Nanobody design against a THAP4-like protein from Lampyrinae

The target was the THAP4-like heme-binding beta-barrel domain-containing protein from Lampyrinae.

Target sequence: MAELTAKQILEPLEWLIGKWKSITAKGHYPTIPSFNYREEMEFQFNSFQPILNYSAKTWNALDGKPMHYERGFLRINPATCNAAFMVSHNRGLVSLEVGTVGSNRLQLSSVCVASMPFVKQPNAVGISRSYVLCPETEKLKVVVCLATTNTPLTEHLNVEYQRDPTELSDKKCV

Starting nanobody, numbered sequentially along the chain: QVQLQESGGGLVQAGGSLRLSCAASGSISRANRMGWYRQAPGKQREFVAISKGVLTRYAGSVKGRFTISRDNAKNTVYLQMNSLEPEDTAVYYCNVVRFGTQYWGQGTQVTVSA

Modelled complex:
Amino acid sequence: MAELTAKQILEPLEWLIGKWKSITAKGHYPTIPSFNYREEMEFQFNSFQPILNYSAKTWNALDGKPMHYERGFLRINPATCNAAFMVSHNRGLVSLEVGTVGSNRLQLSSVCVASMPFVKQPNAVGISRSYVLCPETEKLKVVVCLATTNTPLTEHLNVEYQRDPTELSDKKCV
Amino acid sequence: QVQLQESGGGLVQAGGSLRLSCAASGSISRANRMGWYRQAPGKQREFVAISKGVLTRYAGSVKGRFTISRDNAKNTVYLQMNSLEPEDTAVYYCNVVRFGTQYWGQGTQVTVSA
């Protein structure tokens, strides 16, 4: 039985691979003040596994102080274009999310969200993510919705990214 | 897989211009890194220009004189070379990187006479 290579499995997500730098990144939610931030996000292919490594780091836009880290793994069933995404937040939140890959888009909804003990209430109970790449501008728009024990699934983060120019940089000092 | 064919090289006087083309057969996308490298006789192959999506980067020796561009409908990448100098004489190679694999063309000769 012929098996697909990691590259063949990940082909539907190729448009997402690379480093992304926020142009605008806004947070809002009914229970907190609105805020602006800056984000660097990466989906990384390694030649070993049919999984994309995910990371994101954020900073407060005004003072530049670090805010959040996320790390995770994104995979796809190439026969169905169903996707699975597991994410760990440095603030003590984990999620398992599922969804679908389309042309220049990825839609995800949580099937499981859990919090570490001793985290601040209210607990997150649901997450959804929408990734849409505009082919003409190559800007990536991401919307994250959040549900808590007190609030239904509601838009929380709205981010527009460009590809990070440092992706082309020569790392050697010359 | 991906096959690349360069064209547009030739002999030109210093100060002149050339436009190189690299036609790709097979699947490439704007997410793939594409670029131009060159190799002069007796020297190592060196970076000239690369692009990924709308991002571009140039070697310092060609910045401001050379422009990389692509036509996704034709599956083709271009290198516009202006204000050519004798030091630009080399075989120019097209390169595509997809999922960490590099694909190379056979090269096209550019010769710049004084």
């Amino acid at each position: 039985m012929a098996e697909l290579t990691a590259k063949q499995i990940l082909e539907p997500l190729e448009w997402l691979i690379g480093k992304w730098k926020s142009i605008t990144a806004k947070g809002h939610y009914p229970t907190i003040p609105s805020f602006n931030y800056r984000e660097e996000m990466e989906f990384q292919f390694n030649s070993f596994q049919p999984i994309l490594n995910y990371s994101a780091k954020t900073w407060n836009a005004l003072d530049g102080k670090p805010m959040h880290y996320e790390r995770g793994f994104l995979r796809i069933n190439p026969a169905t274009c169903n996707a699975a995404f597991m994410v760990s937040h440095n603030r003590g939140l984990v999620s398992l999310e599922v969804g679908t890959v389309g042309s220049n888009r990825l839609q995800l909804s949580s099937v499981c969200v859990a919090s570490m003990p001793f985290v601040k209430q209210p607990n997150a109970v649901g997450i959804s993510r929408s990734y849409v790449l505009c082919p003409e501008t190559e800007k990536l728009k991401v919307v994250v919705c959040l549900a808590t024990t007190n609030t239904p699934l509601t838009e929380h983060l709205n981010v527009e990214y460009q590809r990070d120019p440092t992706e082309l940089s020569d790392k050697k000092c010359v | 897989q991906v096959q690349l064919q360069e064209s547009g090289g030739g002999l030109v006087q210093a100060g002149g211009s050339l436009r190189l083309s690299c036609a790709a057969s097979g699947s490439i996308s704007r997410a793939n890194r594409m670029g131009w490298y060159r190799q002069a006789p007796g020297k190592q192959r060196e970076f000239v220009a690369i692009s990924k999506g709308v991002l571009t980067r140039y070697a310092g020796s060609v910045k401001g004189r050379f422009t990389i561009s692509r036509d996704n409908a034709k599956n083709t990448v271009y290198l516009q070379m202006n204000s050519l100098e004798p030091e630009d004489t080399a075989v120019y190679y097209c390169n595509v990187v997809r999922f960490g694999t590099q694909y190379w063309g056979q090269g096209t000769q550019v010769t710049v006479s004084a």

All structures and outcomes here came from a structural model, so they are plausible predictions that have not been checked by experiment.

Round 1 changed the nanobody with Val54Ser + Phe99Asp. Val54, in CDR2, lay against the target's Glu138 and hydrogen bonded to it through the backbone, while Phe99, in CDR3, nestled among the target's Lys7, Leu10, Glu11, Glu14, Ile17 and Phe45. The pair was predicted to impair binding severely, and no reliable complex emerged. Swapping an aromatic ring for a negative charge beside greasy residues and two glutamates was the likelier problem, though neither change was tested alone.

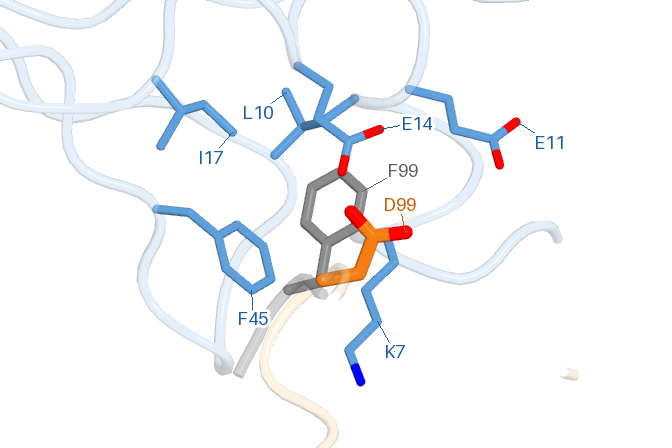
Phe99Asp overlaid on the earlier pose near Lys7, Leu10, Glu11, Glu14, Ile17 and Phe45, with the old side chain gray, the new one orange and target residues blue. Here and below, any dashes link polar atoms that lie close in one sampled model; the description keeps to bonds found in a majority of the models.

Round 2 tried Lys52Tyr + Val54Thr, both in CDR2. Lys52 formed a salt bridge with the target's Glu167 but also pressed against the similarly charged Arg163, and Val54 touched the target's Glu138. This variant ranked far worse than the starting design. Its position on the target was uncertain. Threonine is about the size of valine, so the bulky tyrosine seemed the more disruptive change.

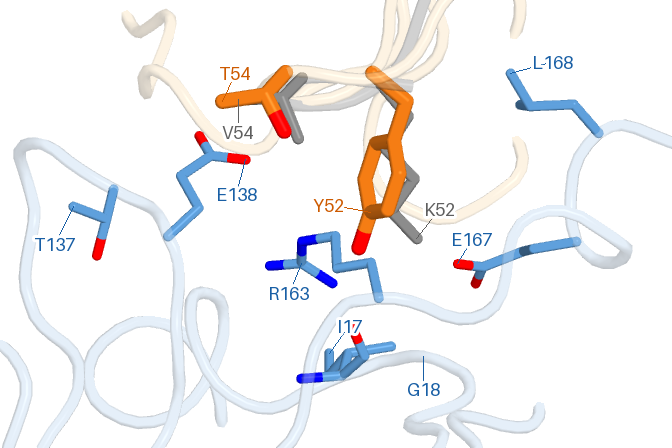
Lys52Tyr + Val54Thr overlaid on the earlier pose, near the target's Glu138, Arg163, Glu167 and Leu168.

Round 3 made Val97Ile, at a CDR3 position with no consistent contact with the target. Predicted binding was essentially unchanged. Isoleucine made no lasting contact either, which probably explains why its extra carbon mattered little. The starting design remained the running best.

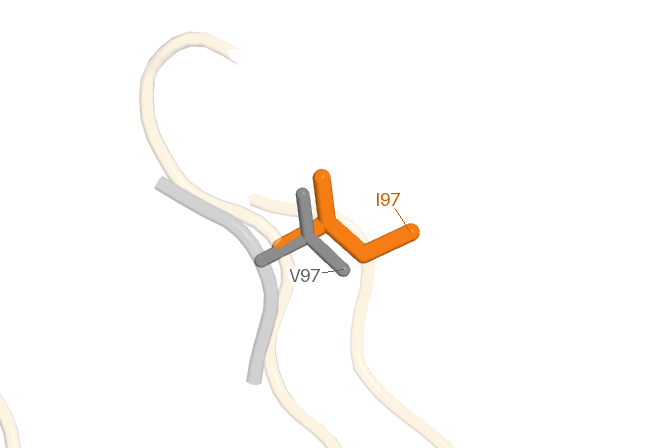
Val97Ile, with no target residue near enough to draw.

Round 4 combined Gly53Tyr + Phe99Asp. Gly53, in CDR2, only grazed the target's Glu138, whereas Phe99 covered the patch around the target's Leu10, Ile17 and Phe45. By the model, the variant was much less likely to bind, and it had no dependable pose. The aspartate again removed a large nonpolar surface, but a tyrosine in place of glycine could also have distorted CDR2.

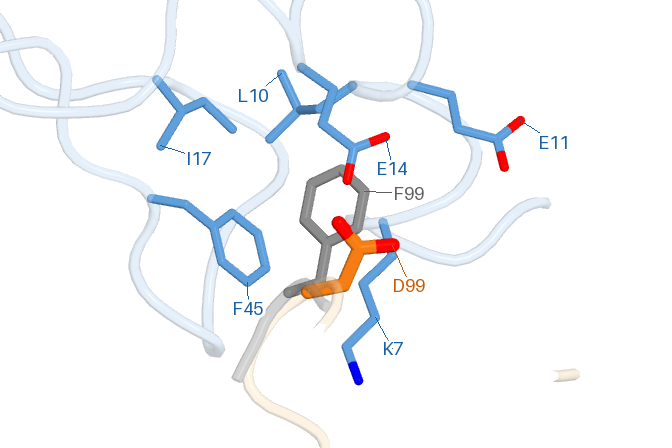
Phe99Asp overlaid on the earlier pose, among the target's Lys7, Leu10, Glu11, Glu14, Ile17 and Phe45.

Round 5 tested Lys52Thr + Phe99Ser, replacing the lysine beside the target's Arg163 and Glu167 and the ring beside its Leu10, Ile17 and Phe45. The result was a far poorer predicted binder, which the model could not place with confidence. Serine carries no charge, so losing the ring's packing might have been enough without any repulsion. The lost salt bridge at position 52 could also have contributed.

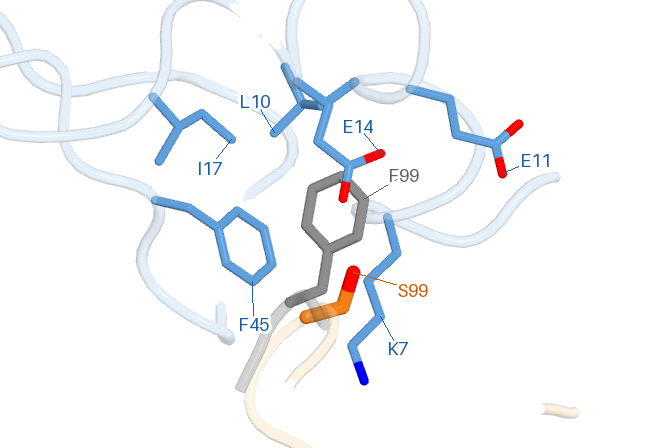
Phe99Ser overlaid on the earlier pose, facing the target's Lys7, Leu10, Glu11, Glu14, Ile17 and Phe45.

Round 6 brought Asn32Lys + Lys52Arg. Asn32, in CDR1, hydrogen bonded to the target's Glu14, and Lys52 sat by its Arg163 and Glu167. The variant ranked worse than the running best and lacked a trustworthy pose. Lysine may have been too long to reproduce the asparagine's hydrogen bond, while arginine would have kept a positive charge next to Arg163.

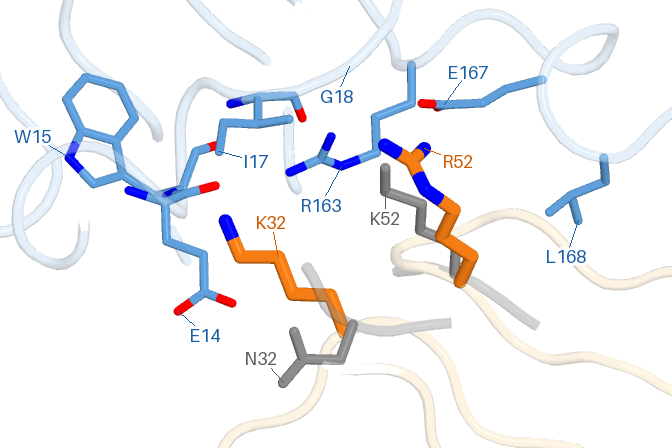
Asn32Lys + Lys52Arg overlaid on the earlier pose, near the target's Glu14, Arg163 and Glu167.

Round 7 paired Met34Val + Lys52Leu. Met34, in CDR1, had no regular contact with the target, while Lys52 had its mix of attraction to the target's Glu167 and repulsion from Arg163. Together the changes were predicted to improve binding, and both were carried into the new running best. Leu52 rested against the same two residues without the salt bridge, and Val34 stayed out of contact. Elsewhere, the nanobody's Phe47 and Trp104 reached the target's Asp170 and Cys173, respectively, while Val54 lost its hydrogen bond to Glu138 and Leu55 its contact with Pro165. Leucine plausibly relieved the repulsion while preserving the packing, but Val34 may have helped by adjusting the nanobody's interior.

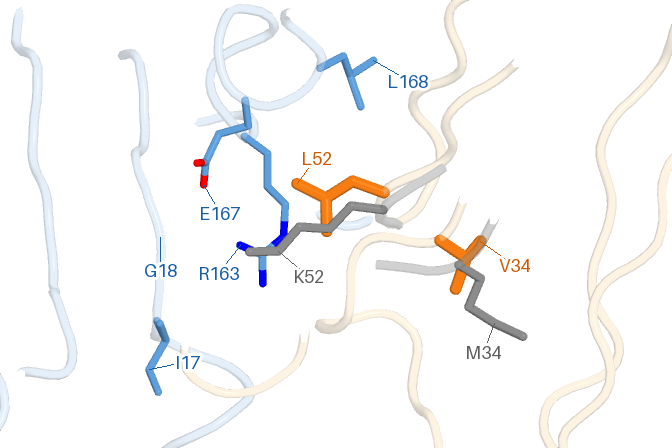
Met34Val + Lys52Leu, with the target's Ile17, Arg163, Glu167 and Leu168.

Round 8 made the single change Arg98Asn. This CDR3 arginine formed salt bridges with the target's Glu11 and Glu14 and also lay against Glu14. The change was predicted to weaken binding sharply, leaving no credible complex. Short, neutral asparagine presumably had neither the reach nor the charge to engage both glutamates.

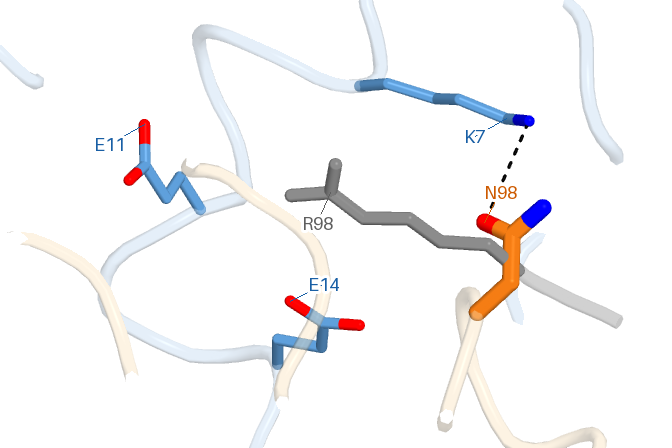
Arg98Asn beside the target's Lys7, Glu11 and Glu14.

Round 9 tried Gly53Val, at the CDR2 glycine that just brushed the target's Glu138. It ranked far below the running best, without a well-defined pose. So faint a contact could hardly explain the loss. More likely, the loop needed a backbone shape that glycine adopts easily, or had no room for a branched side chain.

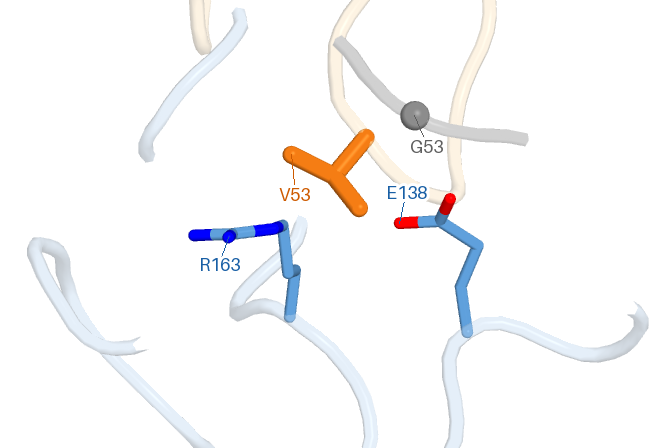
Gly53Val overlaid on the earlier pose, near the target's Glu138 and Arg163.

Round 10 tested Gly53Ala, adding only a methyl group to the same glycine at the edge of the target's Glu138. The variant was a much poorer predicted binder, and its placement was again unreliable. With alanine, valine and tyrosine all appearing in much weaker predicted binders, the loop seemed to need glycine itself, for its flexibility or its lack of a side chain.

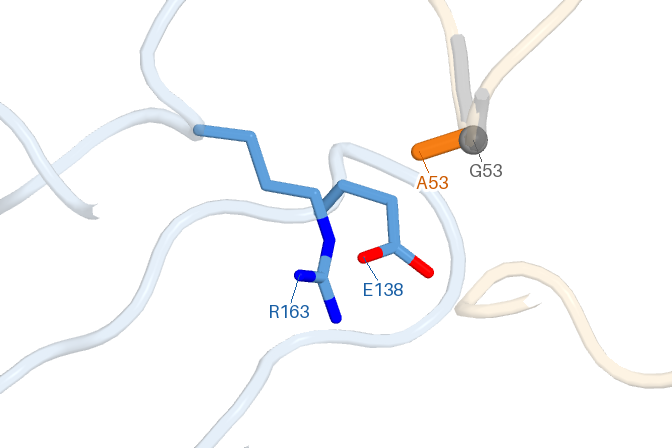
Gly53Ala near the target's Glu138 and Arg163.

Round 11 made Arg33Lys in CDR1, where the arginine hydrogen bonded to the backbone of the target's Glu167. The model judged this variant more likely to bind, and it became the running best. Lysine kept both the positive charge and that hydrogen bond, while the nanobody's Trp104 lost touch with the target's Cys173. The slimmer side chain may have fitted more easily, but the contacts did not explain the gain.

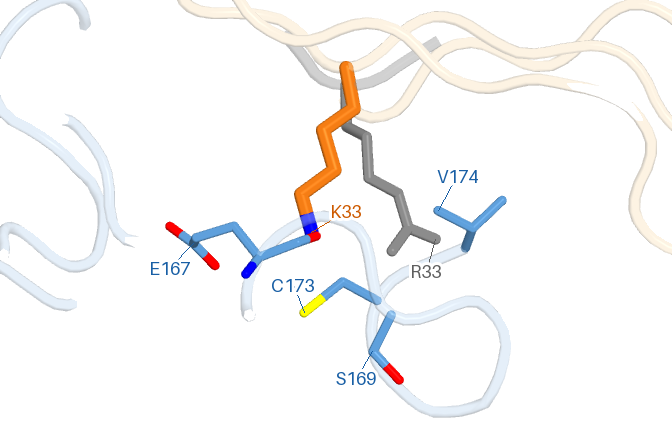
Arg33Lys with the target's Glu167, Ser169, Cys173 and Val174.

Round 12 combined Ser51Ala + Arg98Tyr. Ser51, in CDR2, made only glancing contact with the target's Leu168, and Arg98 bridged its Glu11 and Glu14. The pair ranked far worse, and the model found no convincing arrangement. Tyrosine offered bulk but no positive charge, so the result fitted the idea from round 8 that this acidic patch needed a countercharge. An effect of Ser51Ala could not be excluded.

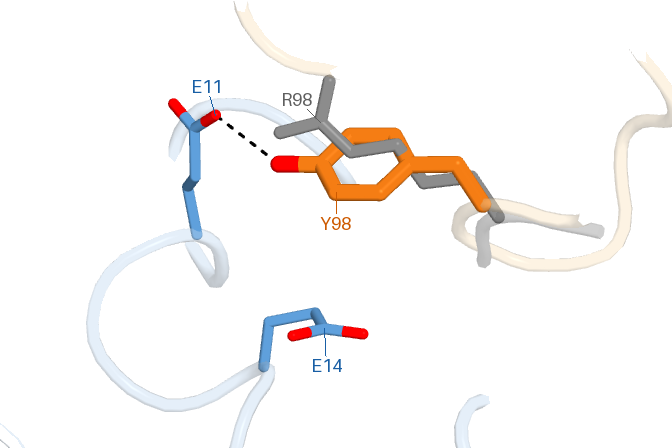
Arg98Tyr facing the target's Glu11 and Glu14.

Round 13 tested Val54Thr + Val97Ile. Val54 leaned on the target's Glu138, and Val97 still had no persistent contact. This was a better predicted binder, and the running best took on both changes. Thr54 kept the contact with Glu138, and Ile97 gained none. Threonine's hydroxyl may have suited the acidic neighbor, although no new hydrogen bond appeared. Val97Ile alone had been neutral in round 3, but in a different sequence background, so the credit remained uncertain. The result also strengthened the suspicion against Lys52Tyr in round 2.

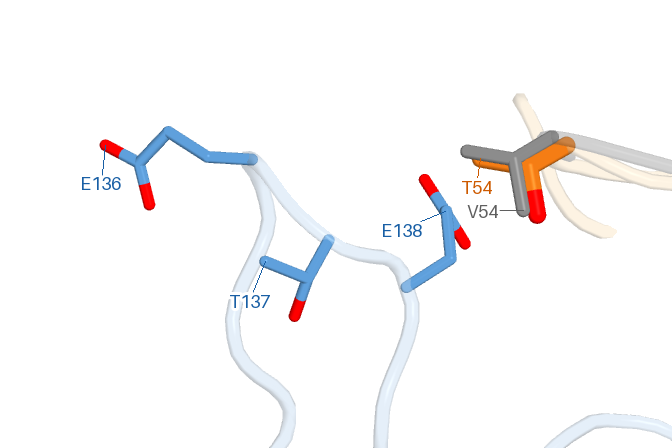
Val54Thr beside the target's Glu136, Thr137 and Glu138.

Round 14 tried Arg57Tyr in CDR2. The arginine lay along the target's Leu168 and hydrogen bonded to its backbone. The change was predicted to impair binding greatly, and no reliable pose remained. A ring can pack against leucine, but the rigid tyrosine probably could not reach the backbone as the long, flexible arginine had.

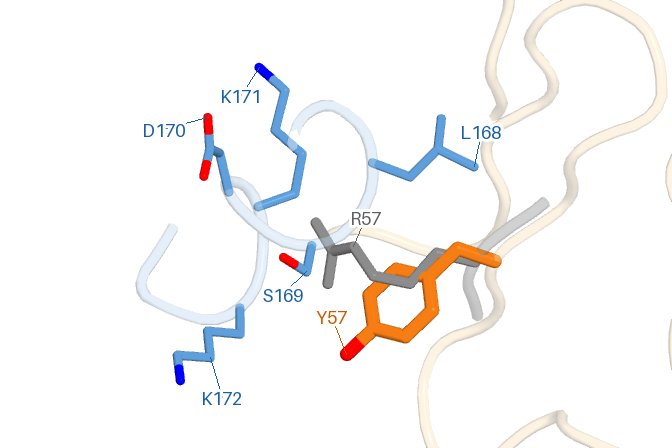
Arg57Tyr along the target's Leu168 to Lys172.

Round 15 paired Asn32Ile + Arg57Phe, replacing the hydrogen bond partners of the target's Glu14 and Leu168. By the model, the variant was far less likely to bind, and it could not be positioned with any certainty. Neither new side chain can form a hydrogen bond, so either change, or both, could have been responsible.

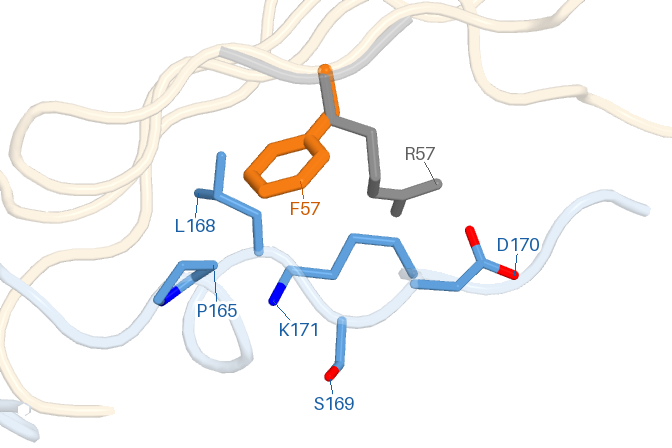
Arg57Phe overlaid on the earlier pose, near the target's Pro165, Leu168, Ser169, Asp170 and Lys171.

Round 16 made Leu52Ile + Arg57Lys. Leu52 touched the target's Arg163 and Glu167, while Arg57 held Leu168 by packing and a hydrogen bond. The variant ranked worse than the running best. Ile52 kept Arg163 but traded Glu167 for Leu168, and Lys57 still touched Leu168 but lost the hydrogen bond. That loss fitted the other results at position 57, suggesting that charge alone was insufficient, though the altered packing at 52 may also have mattered.

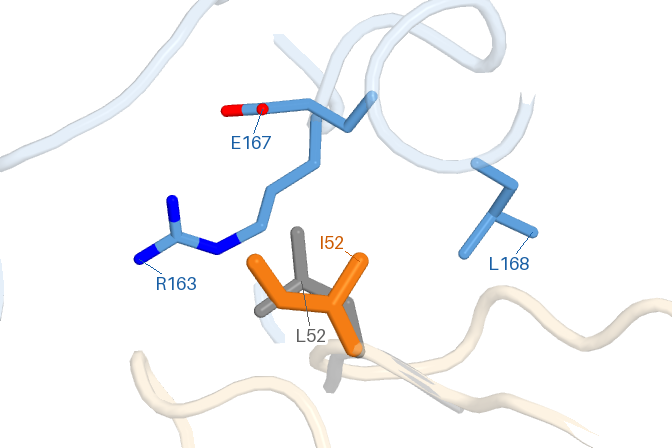
Leu52Ile near the target's Arg163, Glu167 and Leu168.

The best design overall came from round 13 and carried Arg33Lys + Met34Val + Lys52Leu + Val54Thr + Val97Ile. It ranked far better than the start, with moderate confidence in its predicted interface.

Final nanobody: QVQLQESGGGLVQAGGSLRLSCAASGSISRANKVGWYRQAPGKQREFVAISLGTLTRYAGSVKGRFTISRDNAKNTVYLQMNSLEPEDTAVYYCNVIRFGTQYWGQGTQVTVSA

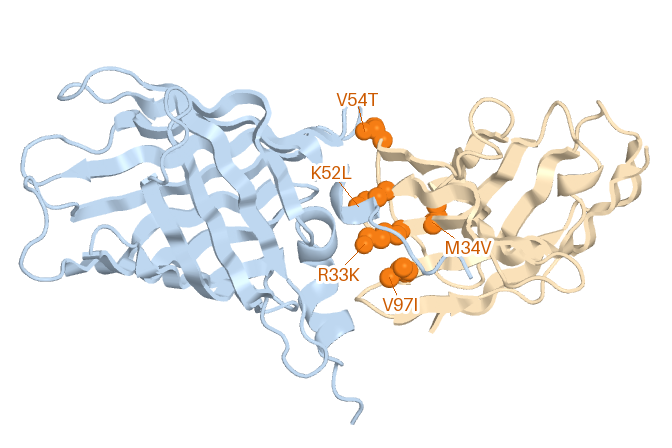
The final complex, with the target pale blue, the nanobody pale orange and the side chains that differ from the start as orange spheres.

Against the target's helical stretch from Lys7 to Glu14, the predictions favored a positive arginine at nanobody position 98 for Glu11 and Glu14, and a large nonpolar ring at 99 that also reached Ile17 and Phe45. The nanobody's Asn32 and Thr101 added hydrogen bonds to Glu14 and Lys7, respectively. Around the target's Glu138, the favored arrangement was a salt bridge from Arg30, glycine at 53 and a compact threonine at 54.

Along the target's Arg163 to Leu168, the predictions favored nonpolar packing from the nanobody's Ile50, Leu52 and Leu55, flanked by hydrogen bonds to the target backbone from Lys33 and Arg57. In the final model, Lys33 also formed a salt bridge with Glu167. The clearest things to avoid were a side chain at 53, loss of the charge at 98 and an aromatic ring at 57. Paired changes argued more tentatively against small polar residues at 99, replacing Asn32, and a positive charge or bulky ring at 52.